Substitutions in a minibinder against a DUF7716 protein

The target was a DUF7716 domain-containing protein from Actinomycetes.

Target sequence: MLNTGQAGNTTLADIVTLALGLDTGSDEVRDGFPCIYSRLDPETLEGTLECMLERYPVVVDDREVYPEPVVEGGHGLIYYGQQFIDVIDAARSQLDGESVEPFIQALNHYRDNDDFMDF

Starting minibinder: MSELSRKAFRKEWRRKIFLAYQQFRFSKNPRIRELADESLAALRAGDYETAIEKYEELRELLRSQ

Computed backbone of the complex, before any changes:
């Protein structure tokens, strides 16, 4: 479930596809899915966005300590893993297909509105 | 509170509660695990008042350890 760190040159579309192969309704998958980071900070997420999967930051003395590859690569947080899985799961329950694009729409909707997208 | 301020408020509390949950969900202290779980559950339900209350109780317990 956790990423391979510096080996992960992957796209947001690939990550959505990975998640669709999982039981997104389970607490184990939701709690264990890594955070999504990127060197870019786009206003609108696209499936081609280059991403890195890494563990959550930890809080030490009220400071967030990010994984070394995230810091060294200049990455910022795009989605917490728990939140990403919840969005995928909510959208999945409303869709009949495995096309990535509706899930990208749902991820953008949630980022903009703090609410799950209705299809 | 303005709409922009509400979004910033929610974003900040999501960050705090997600990180606390991930950091403490395997704590050896069952009360710490319970508070982290309850805080996250309330957050996911949109009940920020309860979520924050449980988070603050968690922080107090951590200080008393």
């Amino acid at each position: 479930m956790l990423n391979t760190g510096q080996a992960g040159n992957t796209t947001l579309a690939d990550i959505v596809t990975l998640a669709l192969g999982l039981d997104t309704g389970s607490d184990e998958v939701r709690d264990g899915f890594p955070c999504i980071y990127s060197r870019l900070d786009p206003e609108t997420l696209e499936g081609t966005l280059e991403c890195m999967l890494e563990r959550y930051p930890v809080v030490v003395d009220d400071r967030e300590v990010y994984p070394e590859p995230v810091v060294e690569g200049g990455h910022g947080l795009i989605y917490y893993g728990q939140q990403f899985i919840d969005v995928i799961d909510a959208a999945r329950s409303q869709l009949d297909g495995e096309s990535v694009e509706p899930f990208i729409q749902a991820l953008n909707h949630y980022r903009d509105n703090d609410d799950f997208m209705d299809f | 509170m303005s709409e922009l301020s509400r979004k910033a408020f929610r974003k900040e509390w999501r960050r705090k509660i997600f990180l606390a949950y991930q950091q403490f969900r395997f704590s050896k202290n069952p009360r710490i695990r319970e508070l982290a779980d309850e805080s996250l559950a309330a957050l996911r339900a949109g009940d920020y008042e309860t979520a924050i209350e449980k988070y603050e109780e968690l922080r107090e317990l951590l200080r008393s350890q």

All structures and binding effects described here came from computation rather than measurement.

The first variant carried Phe18Ser, Tyr21Thr and Arg59Lys. In the binder's first helix, Phe18 had rested against target Tyr80 and Gln83, while Tyr21 had hydrogen-bonded to target Asp31 and touched Gln82. Arg59, in the third helix, had paired with target Asp62. The variant ranked far lower than the starting design, which remained the reference. No reliable binding mode emerged. Removing two aromatic rings may have left the interface underpacked, although the substitutions were not tested separately.

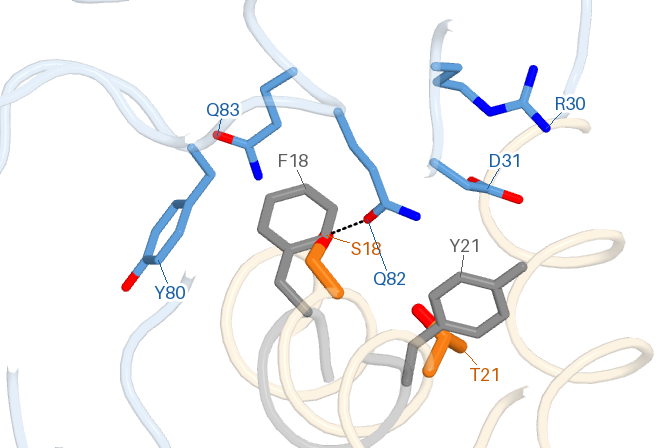
Phe18Ser and Tyr21Thr, with old side chains in gray and new ones in orange, near target Asp31, Tyr80, Gln82 and Gln83 in blue. Each close-up shows one of several predicted models, with close polar atoms joined by dashes; the text goes by what most predictions agree on, which may be fewer bonds.

Leu19Tyr replaced a first-helix leucine that lay against target Pro57, Val59 and Glu64. The predicted effect was strongly negative. The binder could not be placed with confidence, perhaps because the site could not accommodate a longer, rigid ring with a polar tip.

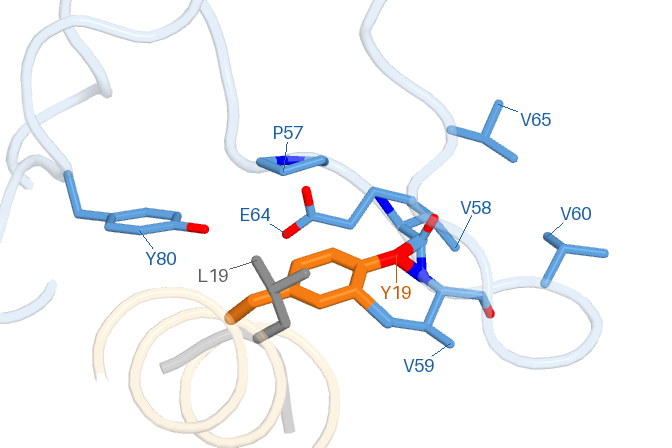
Leu19Tyr among target Pro57, Val59, Glu64 and Tyr80.

Phe26Asp altered a binder loop residue that had no persistent contact with the target. This variant was inferior by the score. The aspartate made no lasting contact either, so the contacts left the decline unexplained.

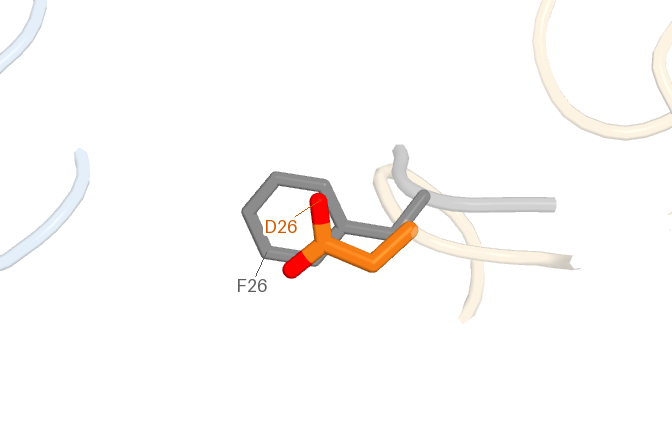
Phe26Asp, with no target residue near enough to show.

Phe18Met, Leu19Gln, Tyr21Phe and Gln22His were combined in the first helix. The first three positions had covered target residues including Tyr80, Val59 and Asp31. Gln22 had leaned on target Tyr56 and hydrogen-bonded to Gln82 and the backbone of Asp31. The modelled interface deteriorated severely, leaving no dependable pose. Both packing and hydrogen bonding probably suffered.

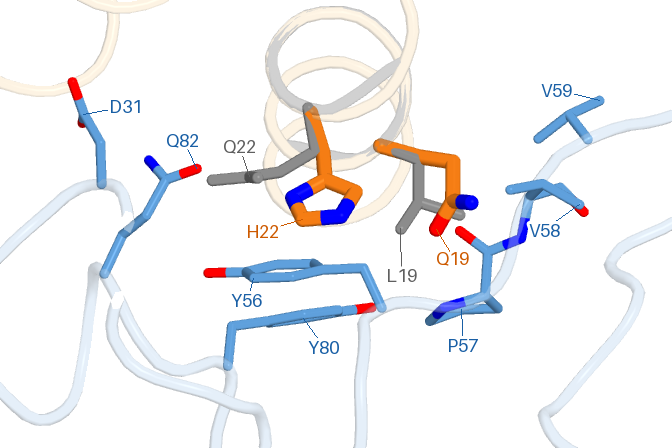
Gln22His and Leu19Gln, overlaid on the earlier pose, near target Asp31, Tyr56, Val59 and Gln82.

Arg14Lys exchanged one basic side chain for another at a first-helix position that formed a salt bridge with target Asp114. The variant ranked higher and became the reference. Lysine kept the bridge and added a hydrogen bond to target Tyr110, while binder Leu19 gained contact with target Tyr56. In this setting, the compact ammonium group seemed able to serve both the carboxylate and the tyrosine.

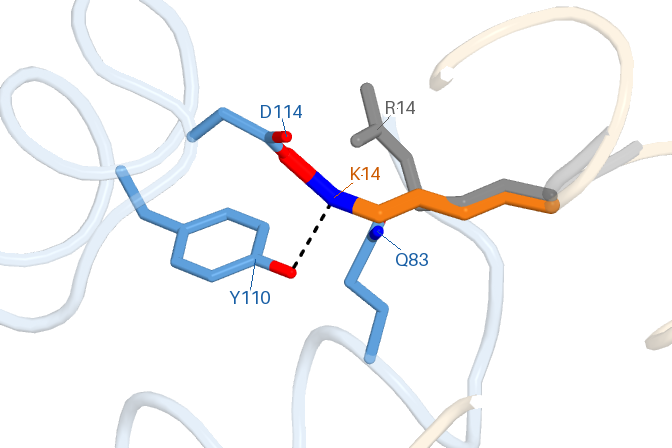
Arg14Lys beside target Gln83, Tyr110 and Asp114.

Trp13Tyr, Arg25Lys and Leu43Ala came next. Of the original residues, only Arg25 in the loop had consistently reached the target, through a salt bridge with Asp31. The combination was expected to reduce affinity greatly, and its pose was uncertain. A shorter reach at position 25 or altered packing within the binder could have contributed, but no single cause was established.

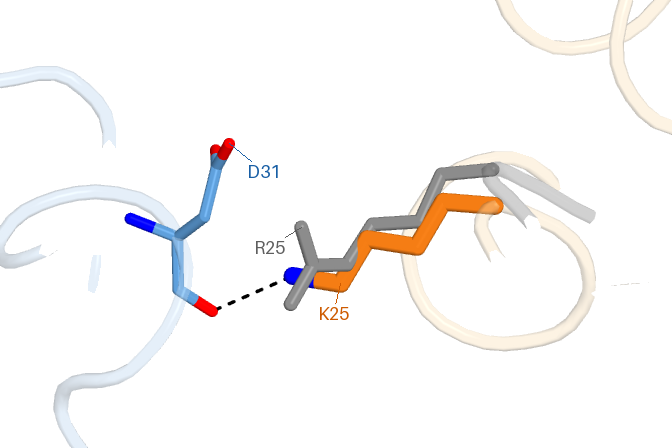
Arg25Lys beside target Asp31.

Another variant combined Phe18Ile, Arg25Met and Tyr48Met. Phe18 had contacted target Tyr80 and Gln83, Arg25 had paired with target Asp31, and Tyr48 in the third helix had only grazed target Asp114. The predicted effect was positive, and all three substitutions entered the reference. Ile18 retained the old partners and added target Gln82, Met25 lay against target Asp31, and Met48 had no regular partner. Binder Leu19 traded target Tyr56 for Tyr80, and binder Arg10 lost its packing against target Asp114. A branched aliphatic residue may have fitted position 18 well, though its share of the gain was unknown. The salt bridge at position 25 appeared dispensable.

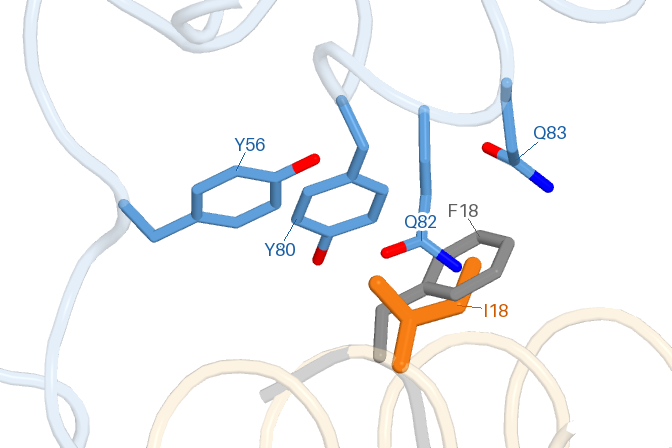
Phe18Ile among target Tyr56, Tyr80, Gln82 and Gln83.

Arg44Ser removed a second-helix arginine that formed a salt bridge with target Asp86 and also lay against the like-charged target Arg30. The variant was far inferior by the score. Serine only brushed target Asp86, Tyr110 and Phe116. Elsewhere, binder Lys14 and Gln23 lost their hydrogen bonds to target Tyr110 and Val59, and binder Ile18 parted from target Gln82. The arginine's reach and ion pair apparently outweighed any repulsion and helped to seat the whole binder.

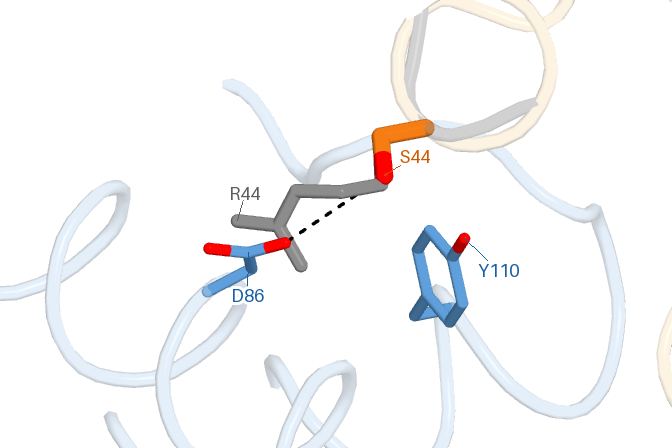
Arg44Ser near target Asp86 and Tyr110, with the old binder overlaid on the new pose.

Ser5Gly, Lys14Arg and Glu53Arg were made together. Lys14 had engaged target Tyr110 and Asp114, whereas the other two residues had no stable target contacts. This variant ranked lower. Arg14 held the salt bridge but lacked the hydrogen bond to Tyr110. That loss may have mattered, as may the tendency of glycine to loosen a helix.

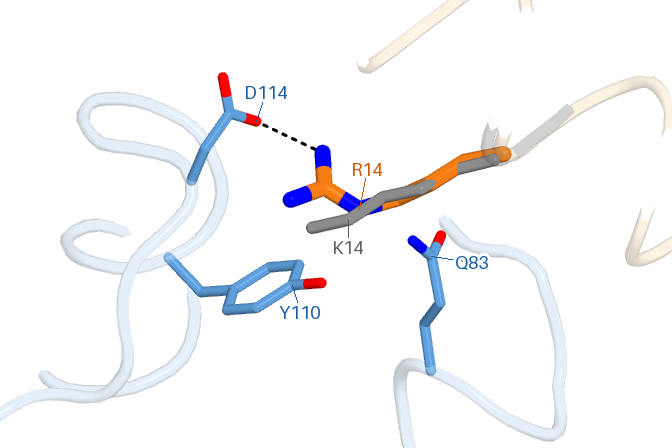
Lys14Arg beside target Gln83, Tyr110 and Asp114.

Leu19Ala shortened the side chain that now lay among target Pro57, Val59, Glu64 and Tyr80. The predicted effect was sharply negative, with no convincing placement of the binder. A methyl group was presumably too small to fill the site. Together with the tyrosine result, this suggested a requirement for about the size and shape of leucine.

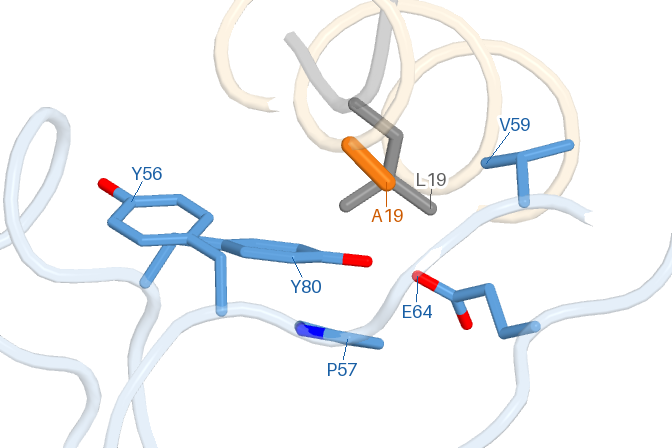
Leu19Ala among target Pro57, Val59, Glu64 and Tyr80.

Lys14Arg, Ile18Leu, Gln22Met and Arg44Asn all changed interface residues. On the target, Lys14 had met Tyr110 and Asp114; Ile18 had met Tyr80, Gln82 and Gln83; Gln22 had met Asp31, Tyr56 and Gln82; and Arg44 had met Arg30 and Asp86. The variant ranked much lower. The binder took a different pose, with Leu18 against target Leu18, Gly21 and Leu22, and Met22 against target Val29, Gly32 and Phe33. Its Arg14 and Asn44 made only glancing contacts. The lost polar interactions had probably helped to specify the original orientation.

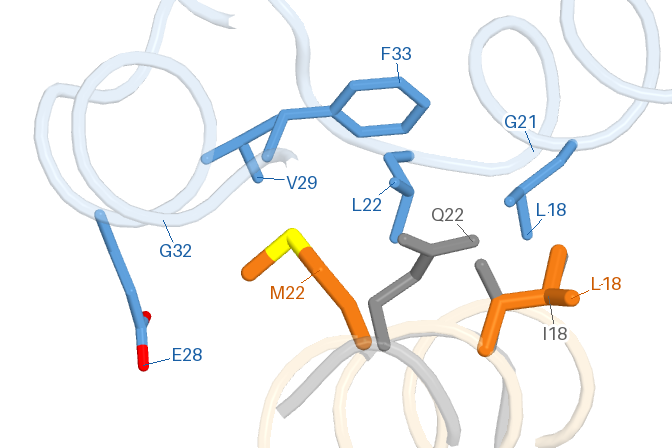
Gln22Met and Ile18Leu near target Leu18, Leu22, Val29 and Phe33, with the old binder overlaid on the new pose.

Gln23Leu replaced a first-helix amide that hydrogen-bonded to the backbone of target Val59. The substitution was expected to reduce affinity substantially. No trustworthy pose was found, plausibly because a hydrocarbon side chain cannot supply that bond.

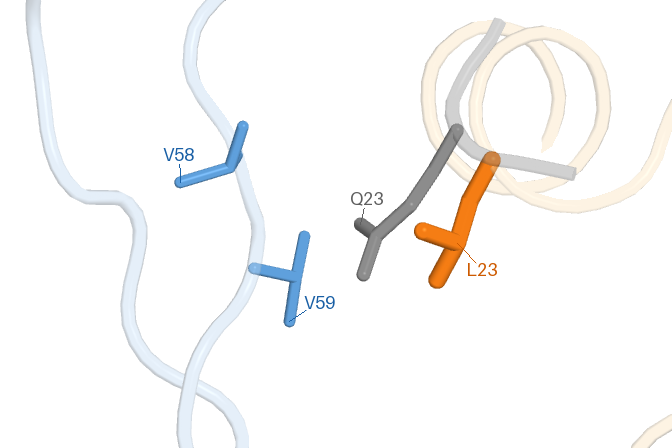
Gln23Leu beside target Val58 and Val59.

Lys14Arg was then combined with Lys28Asp in the loop and Ser39Ala and Leu43Ala in the second helix. Only Lys14 had regular target partners, Tyr110 and Asp114. The variant was superior by the score and became the reference. Arg14 kept only the salt bridge, and the other new residues made no sustained contacts. Binder Lys7 shifted its hydrogen bond from the backbone of target Asp112 to that of Asn113, and binder Arg15 lost its packing against target Glu64. These changes did not readily explain the gain, which may have involved helix stability or overall charge. The bond to Tyr110 was evidently not essential.

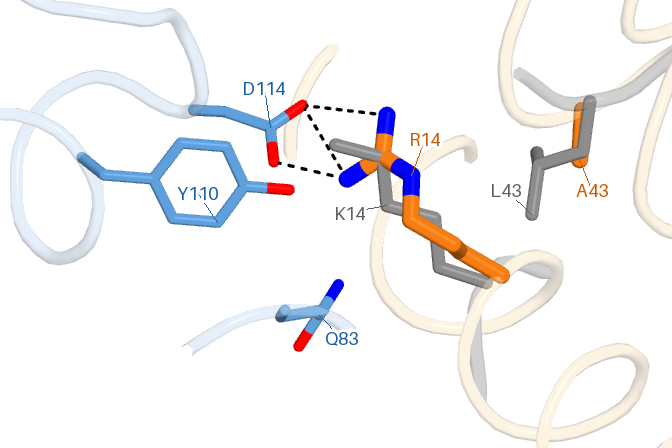
Lys14Arg and Leu43Ala, shown with target Gln83, Tyr110 and Asp114.

The next variant carried Arg10His, Arg15Ile, Gln22Thr and Leu40Met. Arg10 had paired with target Asp114, and Arg15 with target Glu64 while touching Tyr80. Gln22 had linked target Asp31 and Gln82, and Leu40 had skimmed target Arg30 and Gln82. The modelled interface deteriorated greatly, and the binder's position became uncertain. Removing positive charges and shortening a hydrogen-bonding side chain were both plausible causes.

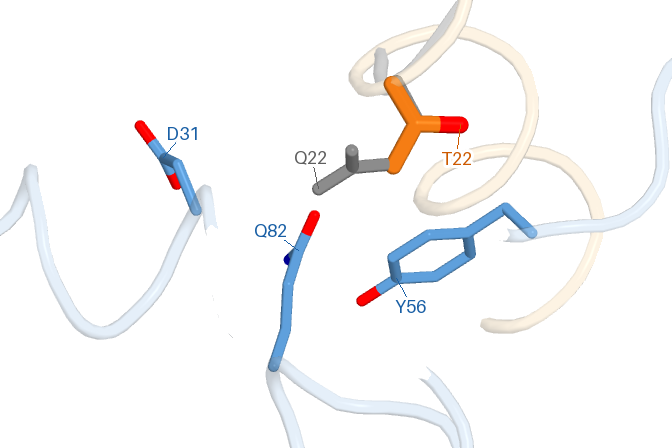
Gln22Thr, overlaid on the earlier pose, near target Asp31, Tyr56 and Gln82.

Ala8Glu added a charge at a first-helix position without a consistent target partner. The predicted effect was about neutral, and the reference was retained. Glutamate likewise found no partner, which probably accounted for the tolerance.

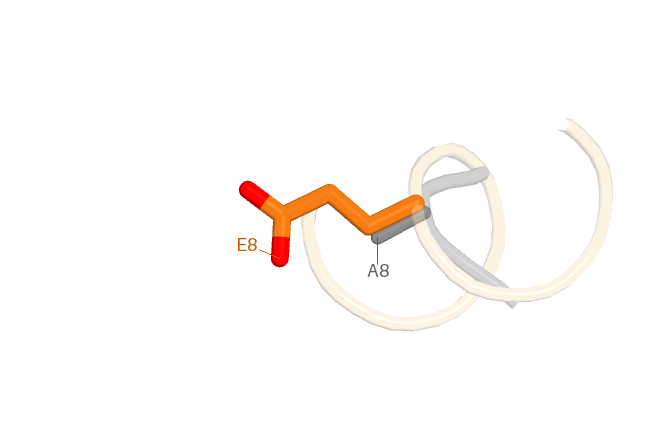
Ala8Glu, with no target residue near enough to show.

Gln22Phe put an aromatic ring in place of the amide that touched target Tyr56 and bonded to Gln82 and the Asp31 backbone. The variant ranked far lower. The binder adopted another pose, with Phe22 against target Leu18, Leu22, Phe33 and Pro34. This isolated substitution suggested that glutamine's size and hydrogen bonds helped to define the binding mode, in keeping with the variants containing histidine, methionine or threonine here.

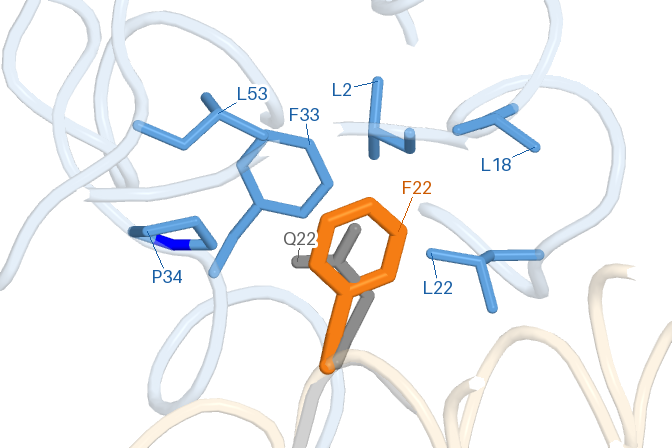
Gln22Phe near target Leu18, Leu22, Phe33 and Pro34, with the old binder overlaid on the new pose.

Gln23Leu was tried on the updated reference, again replacing the partner of the target's Val59 backbone. The predicted effect was strongly negative. This time the leucine could be placed against target Val58 and Val59, but binder Leu19 lost its contact with Val59 and binder Lys7 its packing against target Asn113. Nonpolar contact seemed a poor replacement for a directional hydrogen bond.

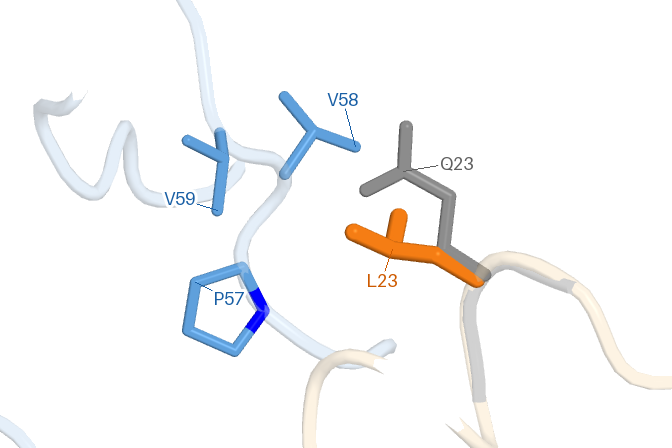
Gln23Leu beside target Pro57, Val58 and Val59.

Arg10Glu, Leu40Phe and Arg44Pro changed the arginines paired with target Asp114 and Asp86, along with a leucine at the fringe of target Arg30 and Gln82. By the score, the variant was greatly inferior, and it had no well-defined pose. Glutamate may have repelled Asp114, while proline could both remove a salt bridge and distort the second helix. The part played by the larger ring at position 40 was unknown.

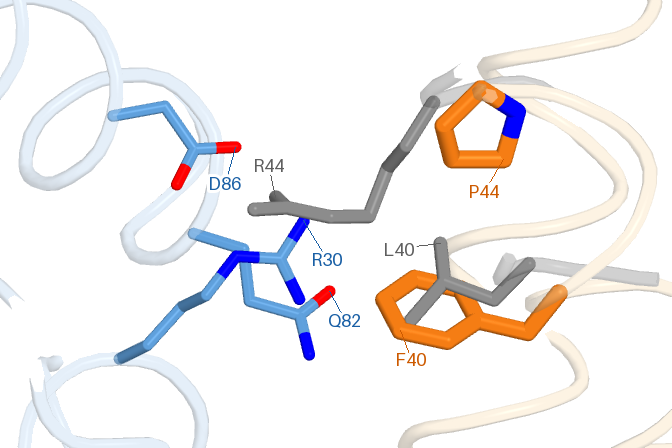
Arg44Pro and Leu40Phe near target Arg30, Gln82 and Asp86.

Ala8Glu, Asp37Gly and Glu53Arg altered one position in each helix, none in lasting contact with the target. The variant ranked about level with the reference and was not carried forward. The new residues stayed out of the interface, and an added contact between binder Lys11 and target Asp114 brought no evident net benefit.

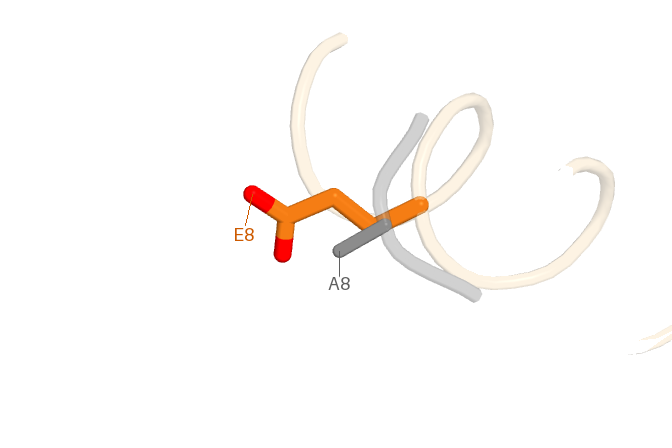
Ala8Glu, with no target residue close enough to appear.

The best design overall therefore carried Phe18Ile, Arg25Met, Lys28Asp, Ser39Ala, Leu43Ala and Tyr48Met, with position 14 returned to arginine. It ranked far higher than the starting design, and its interface was predicted with confidence.

Final minibinder: MSELSRKAFRKEWRRKIILAYQQFMFSDNPRIRELADEALAAARAGDMETAIEKYEELRELLRSQ

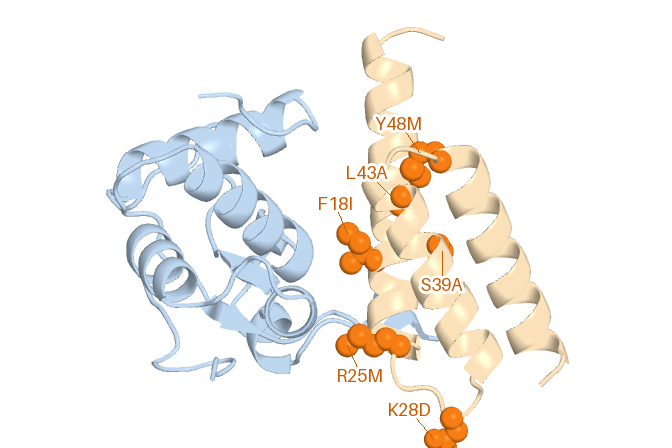
The final complex, with the target in pale blue, the binder in pale orange and side chains that differ from the start as orange spheres.

For this target, the predictions favored a binder whose first helix combined closely fitted aliphatic residues with hydrogen-bonding amides. Single substitutions gave the clearest support to Leu19, seated among target Pro57, Val59, Glu64 and Tyr80; to Gln22, bonded to target Gln82 and the Asp31 backbone; and to Gln23, bonded to the target's Val59 backbone. They also supported a long, basic side chain at position 44 in the second helix, reaching target Asp86.

Other preferences rested on combined substitutions or modelled contacts. These included a hydrophobic residue such as isoleucine at position 18 against target Tyr56, Tyr80 and Gln83, and Tyr21 and Met25 beside target Asp31. Basic binder residues met the target's acids, with Arg10 and either arginine or lysine at position 14 facing Asp114, Arg15 facing Glu64, and Arg59 facing Asp62. The predictions disfavored a much larger or smaller residue at position 19, hydrophobic replacements for Gln22 or Gln23, and the loss of Arg44.